The starting design is a 119-residue nanobody modelled against a largely helical surface of a DUF982 domain-containing protein from Phyllobacteriaceae.

Target: MDRLQFFMPVRLVVGSDEIVTEIYSVDQALDFLQAWPVGRQGPVYRTTLKACTAAMIDQVTAEDARRSFMAFSRMTGLLSRDATIPPAPDPDAWTRPAAK

Starting nanobody: EVQLVESGGGLVQPGGSLTLSCAASGFTFSDYFMAWYRQAPGKKRELVAGIVTAGFTDFMDSVKGRFTISRDNAKNSVYLQMNSLRAEDTAVYYCAAVDAKTPSFNEYWGQGTLVTVSS

The predicted pose of the binder on its target:
């Protein structure tokens, strides 16, 4: 396995058409991040960019980058819920703290 | 049974400091992205700070330079150091854990700890 290849791809649902995209490597994750909208480059984006960049120069492993990208994908709502095809988006599938 | 237990909240004057702690159990802590969120009355919950499994950190813009986040995988704990506190930092602070290893939808939340910044 290439040193930058993910042992398991990160599966995303991208765009209004809900197209499934699979990210197989640190290179592909960086390409995706490079296309991410400037107005949405918040803390989870920035930590993920740091991890992927560090993996390119062997400061961390490809698995470290994959884990960061996985968390980014989940927290930005891109992560596929289904191994094959995600269900249509619904208002709240996540557990949240009770309102106080 | 998964638990996230926040502590360290309280009343503090503007310019003061607090350290929040979150003790985790019931999951493999080192496989999780850890974050602090906060919610003030009548406002949307917002991501304050995050720390990925490899240790990289970042923050919402309004707290950069004042807050730091750290994790101790041996103690299954994440910390938020809050310095130079302002009235607008008043909120309930929540610890959150997000699975970073698998495509599971496991996301865990603590019950929160109140931080009040008032003179």
């Amino acid at each position: 396995m290439d040193r930058l290849q993910f042992f398991m791809p990160v599966r995303l649902v991208v765009g209004s058409d809900e197209i499934v995209t699979e990210i197989y490597s640190v290179d592909q994750a960086l390409d995706f991040l490079q296309a991410w909208p400037v107005g949405r480059q918040g803390p989870v984006y920035r930590t993920t960019l740091k991890a992927c960049t560090a993996a390119m120069i062997d400061q961390v492993t490809a698995e470290d980058a994959r884990r960061s990208f996985m968390a980014f994908s989940r927290m930005t709502g891109l992560l596929s819920r289904d191994a094959t095809i995600p269900p249509a988006p619904d208002p709240d599938a996540w557990t949240r703290p009770a309102a106080k | 049974e998964v638990q996230l237990v926040e502590s360290g909240g309280g009343l503090v004057q503007p310019g003061g400091s607090l350290t929040l702690s979150c003790a985790a159990s019931g999951f493999t802590f080192s496989d999780y992205f850890m974050a602090w969120y906060r919610q003030a009355p009548g406002k949307k919950r917002e991501l304050v700070a995050g720390i990925v499994t490899a240790g990289f950190t970042d923050f919402m813009d309004s707290v950069k330079g004042r807050f730091t986040i750290s994790r101790d995988n041996a103690k299954n704990s994440v910390y938020l150091q809050m310095n130079s506190l302002r009235a607008e930092d008043t909120a309930v602070y929540y610890c959150a854990a997000v699975d970073a290893k698998t495509p599971s939808f496991n996301e865990y939340w603590g019950q929160g700890t109140l931080v009040t910044v008032s003179s």

Numbering runs sequentially along each chain and follows no antibody scheme. In CDR1, Phe33 rests on target Val44, Ala71 and Met75. CDR2 covers target Arg46, Thr47 and Lys50, while CDR3 runs past target Arg67, Arg74 and Arg81. All structures and binding outcomes here are computed predictions, untested by experiment. Each variant is built on and compared with the best nanobody so far, called the reference.

The first variant is F59Y/K101V/P103E/F105P. Binder Phe59 and Lys101 make backbone hydrogen bonds to target Arg46 and Arg66, respectively, and the lysine lies against positively charged target Arg67. Binder Pro103 only grazes the surface, and Phe105 rests on target Ser80 and Arg81. Together the substitutions strengthen predicted binding, and the variant becomes the reference. Glu103 forms a salt bridge with target Arg11, Val101 keeps the lysine's contacts without its charge, Tyr59 retains the backbone bond, and Pro105 still meets target Arg81. Better charge matching is a plausible cause, though no single substitution can be credited.

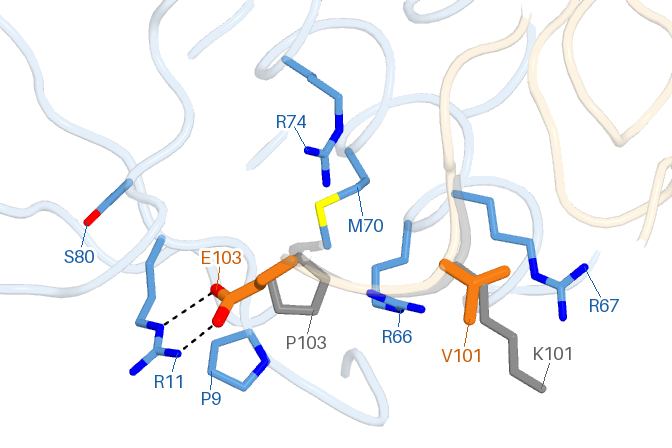
P103E and K101V near target Arg11, Arg66 and Arg67, with old side chains gray, new ones orange and target residues blue. In every panel, a dashed line is a polar contact in that particular model; the text counts only contacts that most of the models share.

In V52F/T57S/S104E/N106P, the original Val52 sits against target Thr47 and Ser68, Thr57 and Ser104 make backbone hydrogen bonds to target Lys50 and Arg74, and Asn106 brushes that arginine. Grafting the set onto the reference greatly loosens its predicted grip. The variant cannot be placed reliably on the target, so the responsible substitution is unclear.

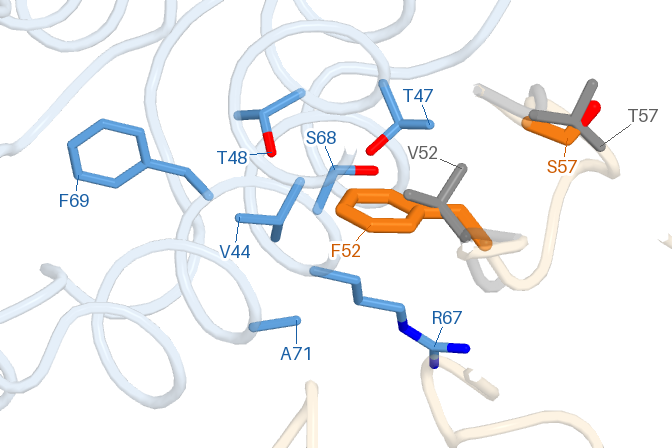
V52F and T57S laid onto the reference pose, with target Thr47, Ser68 and Ala71.

F33A removes the CDR1 ring that covers target Val44, Ala71 and Met75. Predicted binding drops. Alanine scarcely reaches target Ala71, while binder Asp31 loses its salt bridge to target Arg67 and binder Val52 leaves target Thr47. The ring probably both fills a hydrophobic patch and steadies neighbouring contacts.

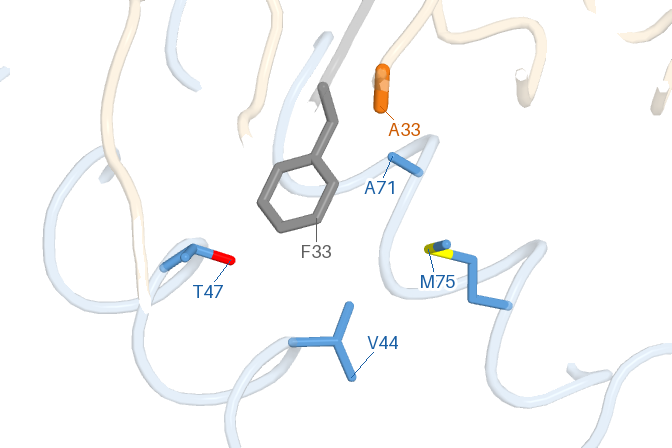
F33A with target Val44, Thr47, Ala71 and Met75.

D58Y replaces a CDR2 aspartate that lies against target Pro43 and forms salt bridges with target Arg46 and Lys50. Modelled recognition of the target is far poorer, and no dependable pose emerges. A bulky, neutral ring presumably cannot stand in for a compact carboxylate between two positive side chains.

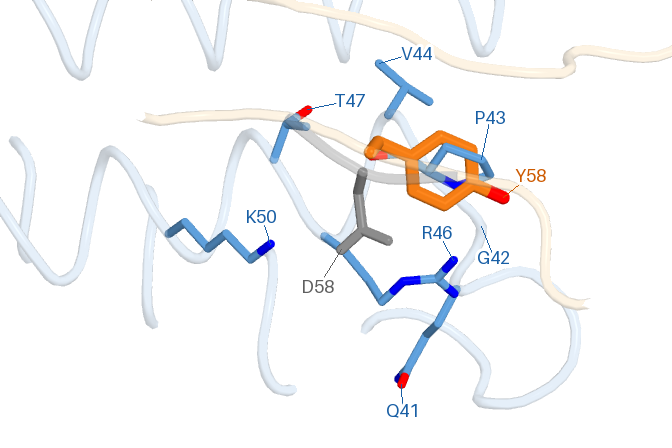
D58Y laid onto the reference pose, with target Pro43, Arg46 and Lys50.

N106Y enlarges a CDR3 residue that only skims target Arg74. The substitution weakens predicted binding. Tyrosine touches the arginine just as lightly, while binder Val98 and Pro105 gain contacts with target Ala71 and Ile85, respectively. These contacts do not explain the decline.

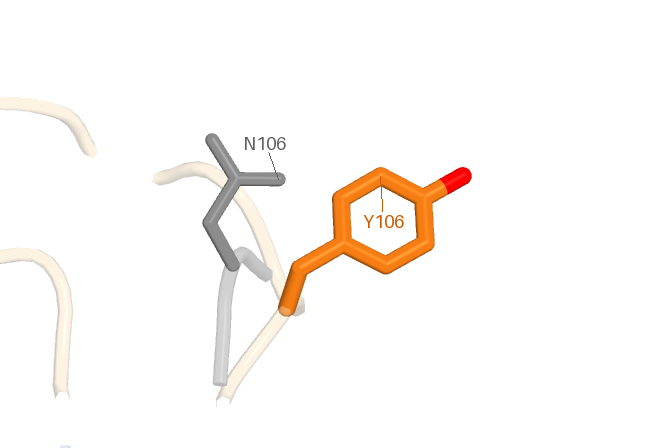
N106Y, with the earlier binder laid onto the new pose and no target residue close enough to draw.

V98G removes the CDR3 side chain resting on target Arg74 and Met75. It loosens the nanobody's modelled grip. Glycine keeps only a faint contact with the arginine, and binder Val52 leaves target Thr47, although binder Glu103 gains a hydrogen bond to the backbone of target Arg11. Lost packing and a more flexible loop may both contribute.

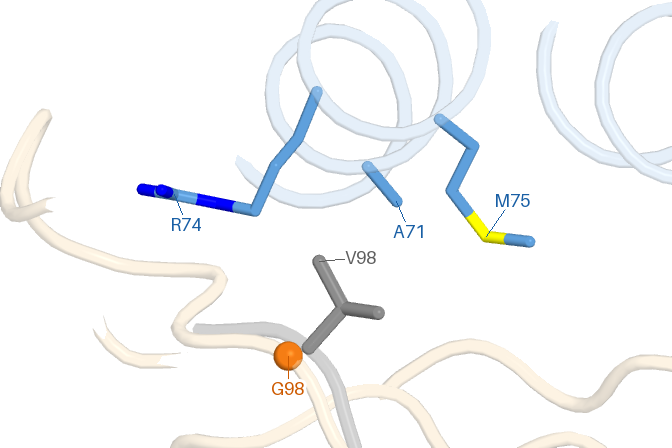
V98G with target Ala71, Arg74 and Met75.

S104W puts a large aromatic group on a CDR3 position that makes a backbone hydrogen bond to target Arg74. Computed binding drops. That bond survives, but binder Val101 loses its bond to target Arg66 and binder Glu103 its salt bridge to target Arg11. Accommodating tryptophan appears to disturb the adjacent loop.

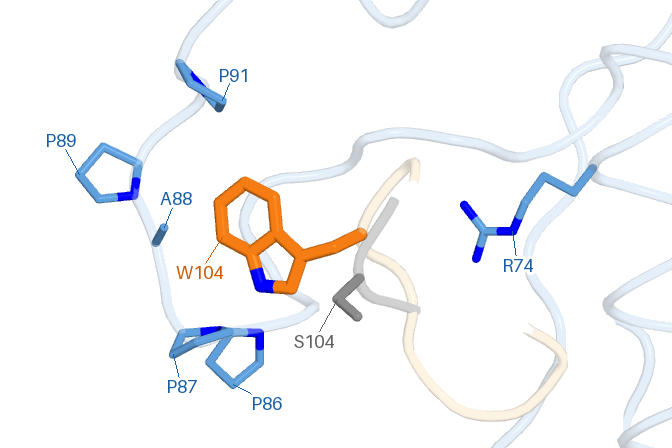
S104W with target Arg74, Pro86, Pro87 and Pro89.

G55N adds a side chain to a CDR2 glycine that has no lasting contact with the target. Predicted recognition is far poorer, and the binding mode is unresolved. Contacts offer no explanation, but the loop may need a backbone shape that glycine adopts most easily.

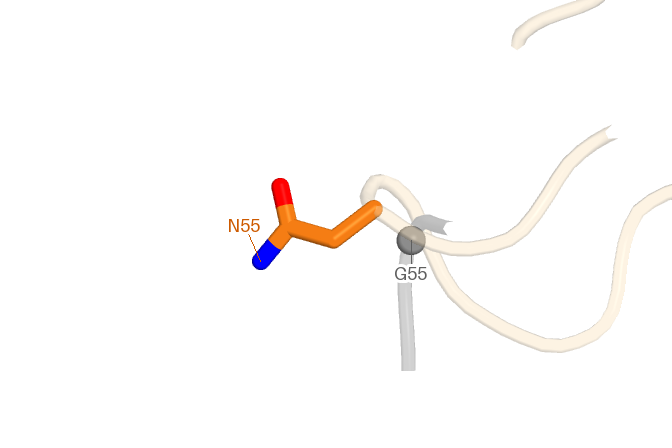
G55N, with no target residue close enough to draw.

S104E puts an acid in place of the serine whose backbone bonds to target Arg74. The substitution greatly strengthens predicted binding and is carried forward. Glu104 keeps that bond and adds a salt bridge to target Arg81, while binder Glu107 gains one to target Arg96. These charge pairs seem to outweigh the lost contacts of binder Tyr37 with target Met75 and binder Leu47 with target Val44. The earlier combination containing S104E masked this benefit.

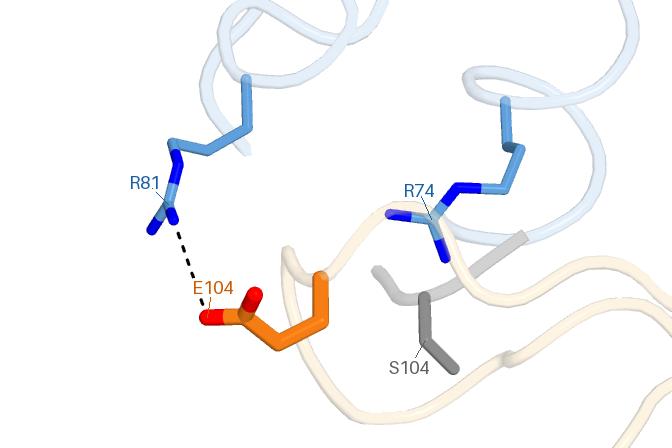
S104E with target Arg74 and Arg81.

T102G strips the side chain from another CDR3 residue with a backbone bond to target Arg74. It loosens the predicted grip of the new reference. Glycine preserves the bond, but the links from binder Val101 to target Arg66 and from binder Glu103 to target Arg11 disappear. Threonine probably helps hold the loop in shape.

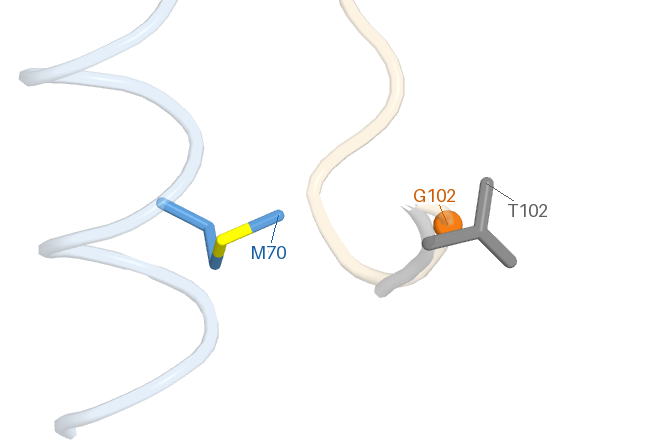
T102G with target Met70.

T57Y alters a CDR2 residue whose backbone hydrogen-bonds to target Lys50. Predicted binding rises, and this variant becomes the reference. Tyr57 makes the same bond. Elsewhere, binder Ser30 gains a backbone bond to target Arg67, and binder Phe33 and Tyr37 settle against target Val44 and Met75, respectively. The benefit therefore looks indirect, perhaps reflecting a small change in how the nanobody sits.

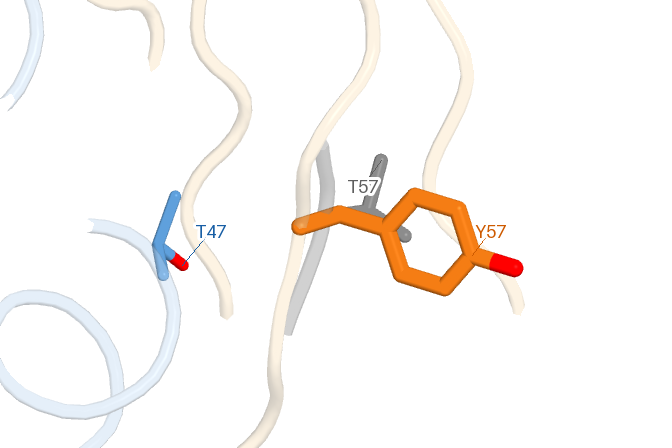
T57Y with target Thr47.

D58G/V98Q/D99E/T102L spans two loops. Binder Asp58 pairs with target Arg46 and Lys50, Val98 contacts target Arg74, Met75 and Trp94, and binder Asp99 and Thr102 make backbone bonds to target Arg74. Modelled recognition is far poorer, with no reliable placement. This is consistent with the earlier losses at binder positions 58, 98 and 102, but the contributions cannot be separated.

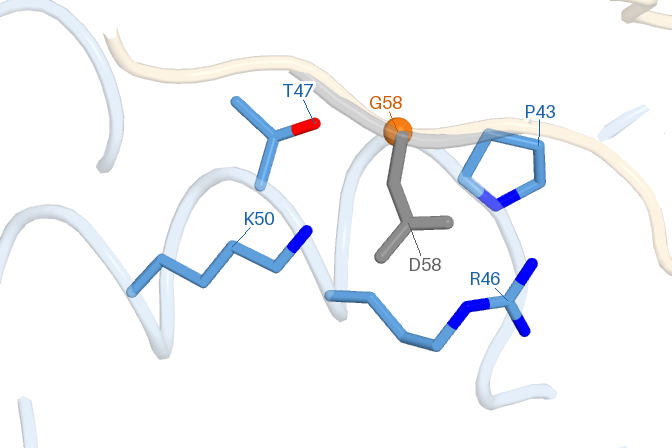
D58G laid onto the reference pose, with target Pro43, Arg46, Thr47 and Lys50.

In D31I/F56N/V98G/E107D, the original Asp31 and Glu107 form salt bridges with target Arg67 and Arg96, respectively. Binder Phe56 covers target Lys50, Ala51, Ala54 and Val60, and binder Val98 meets target Arg74, Met75 and Trp94. The set greatly weakens predicted binding. The pose shifts, Ile31 and Gly98 hardly reach the target, and Asp107 makes no persistent contact. Asn56 hydrogen-bonds to target Ser68 and the backbone of target Thr47, which apparently cannot repay the combined loss of packing and charge pairs.

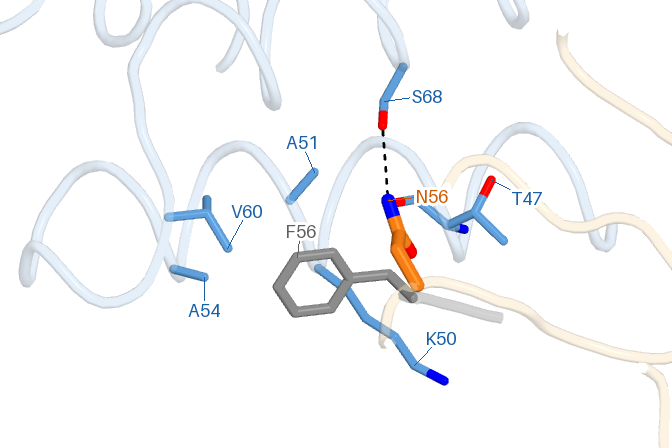
F56N with target Thr47, Lys50, Ala51, Ala54, Val60 and Ser68.

E107M replaces the CDR3 glutamate that lies on target Trp94 and pairs with target Arg96. It greatly loosens the computed grip. Methionine holds neither partner, binder Ser30 and Val52 lose contacts with target Arg67, and binder Tyr37 leaves target Trp94. Since aspartate also disengages in the preceding combination, this position may need both negative charge and reach.

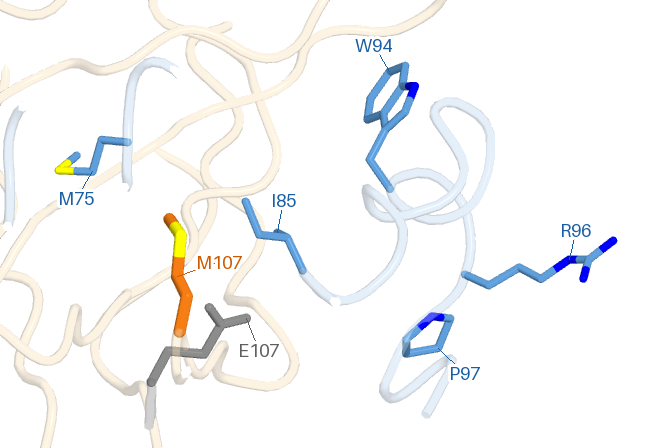
E107M with target Met75, Trp94 and Arg96.

Y59H exchanges the ring of a CDR2 residue that makes a backbone bond to target Arg46. Predicted binding stays about level, and the reference keeps tyrosine. Histidine preserves the bond, although binder Tyr37 loses contact with target Trp94. An interaction through the backbone probably depends little on which ring is attached.

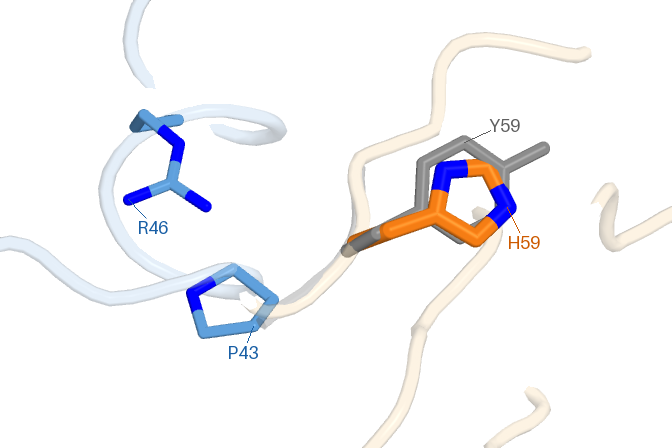
Y59H with target Pro43 and Arg46.

D58N swaps the aspartate bridging target Arg46 and Lys50 for its neutral amide. Predicted recognition is far poorer, and no trustworthy pose is obtained. Asparagine is nearly the same size as aspartate, so lost charge is the likeliest explanation, and one that also fits the tyrosine and glycine variants at this position.

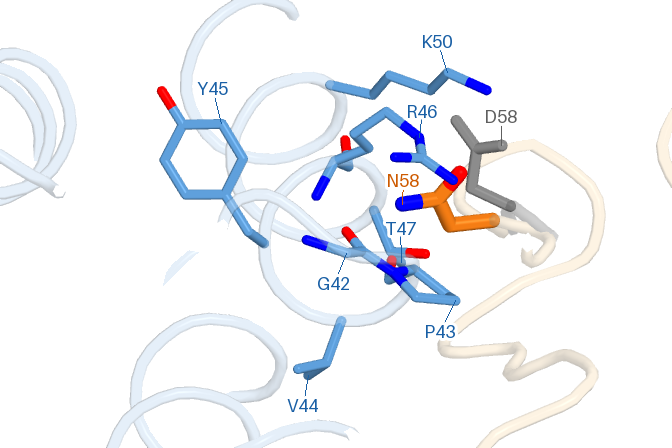
D58N laid onto the reference pose, with target Arg46, Thr47 and Lys50.

V52F, now tested alone, enlarges the CDR2 valine nestled against target Thr47, Arg67 and Ser68. The substitution greatly weakens predicted binding. The ring contacts target Thr47, Ser68 and Ala71, and binder Val98 also reaches that alanine, but framework Tyr37 and Trp109 both leave target Trp94. The extra bulk probably pries at the rest of the interface, and may also have hurt the earlier combination containing V52F.

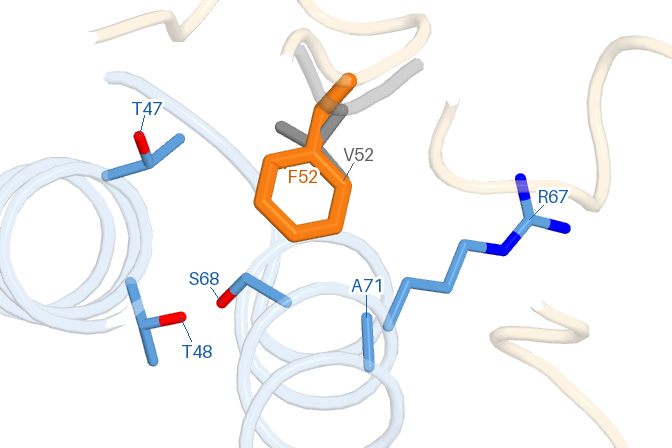
V52F with target Thr47, Arg67, Ser68 and Ala71.

The best design in the series carries T57Y/F59Y/K101V/P103E/S104E/F105P. It is predicted to bind far better than the start, and its interface is modelled with confidence.

Final nanobody: EVQLVESGGGLVQPGGSLTLSCAASGFTFSDYFMAWYRQAPGKKRELVAGIVTAGFYDYMDSVKGRFTISRDNAKNSVYLQMNSLRAEDTAVYYCAAVDAVTEEPNEYWGQGTLVTVSS

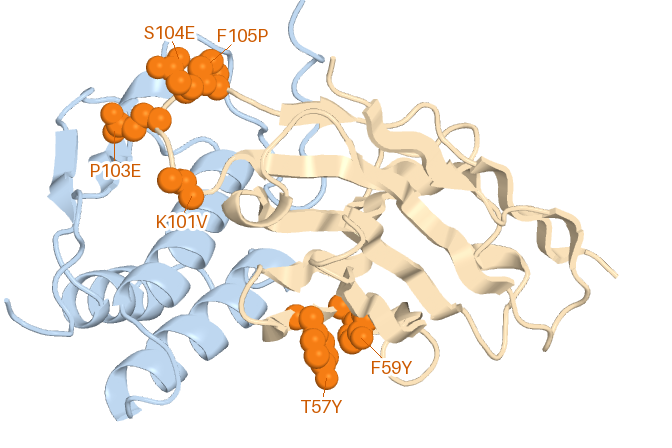
The final complex, with the target pale blue, the binder pale orange and side chains that differ from the start as orange spheres.

The predictions favor a binder that meets this target's basic residues with well-placed acids. Binder Asp58 pairs with target Arg46 and Lys50, Glu104 with target Arg81, and Glu107 with target Arg96, and single substitutions support all three. Binder Asp31 and Glu103 add pairs with target Arg67 and Arg11, though neither is tested alone. The favored nonpolar contacts come from an aromatic ring at binder position 33 and compact valines at 52 and 98, probably helped by Phe56. Binder positions 57 and 59 engage through the backbone, with tyrosine preferred to threonine at 57 and either tyrosine or histidine serving at 59.

The predictions disfavor neutralizing binder Asp58 or Glu107, placing large aromatics at 52, 104 or 106, and trimming the side chains at 33, 98 or 102. They also favor keeping binder Gly55, which appears to matter even without a stable contact of its own.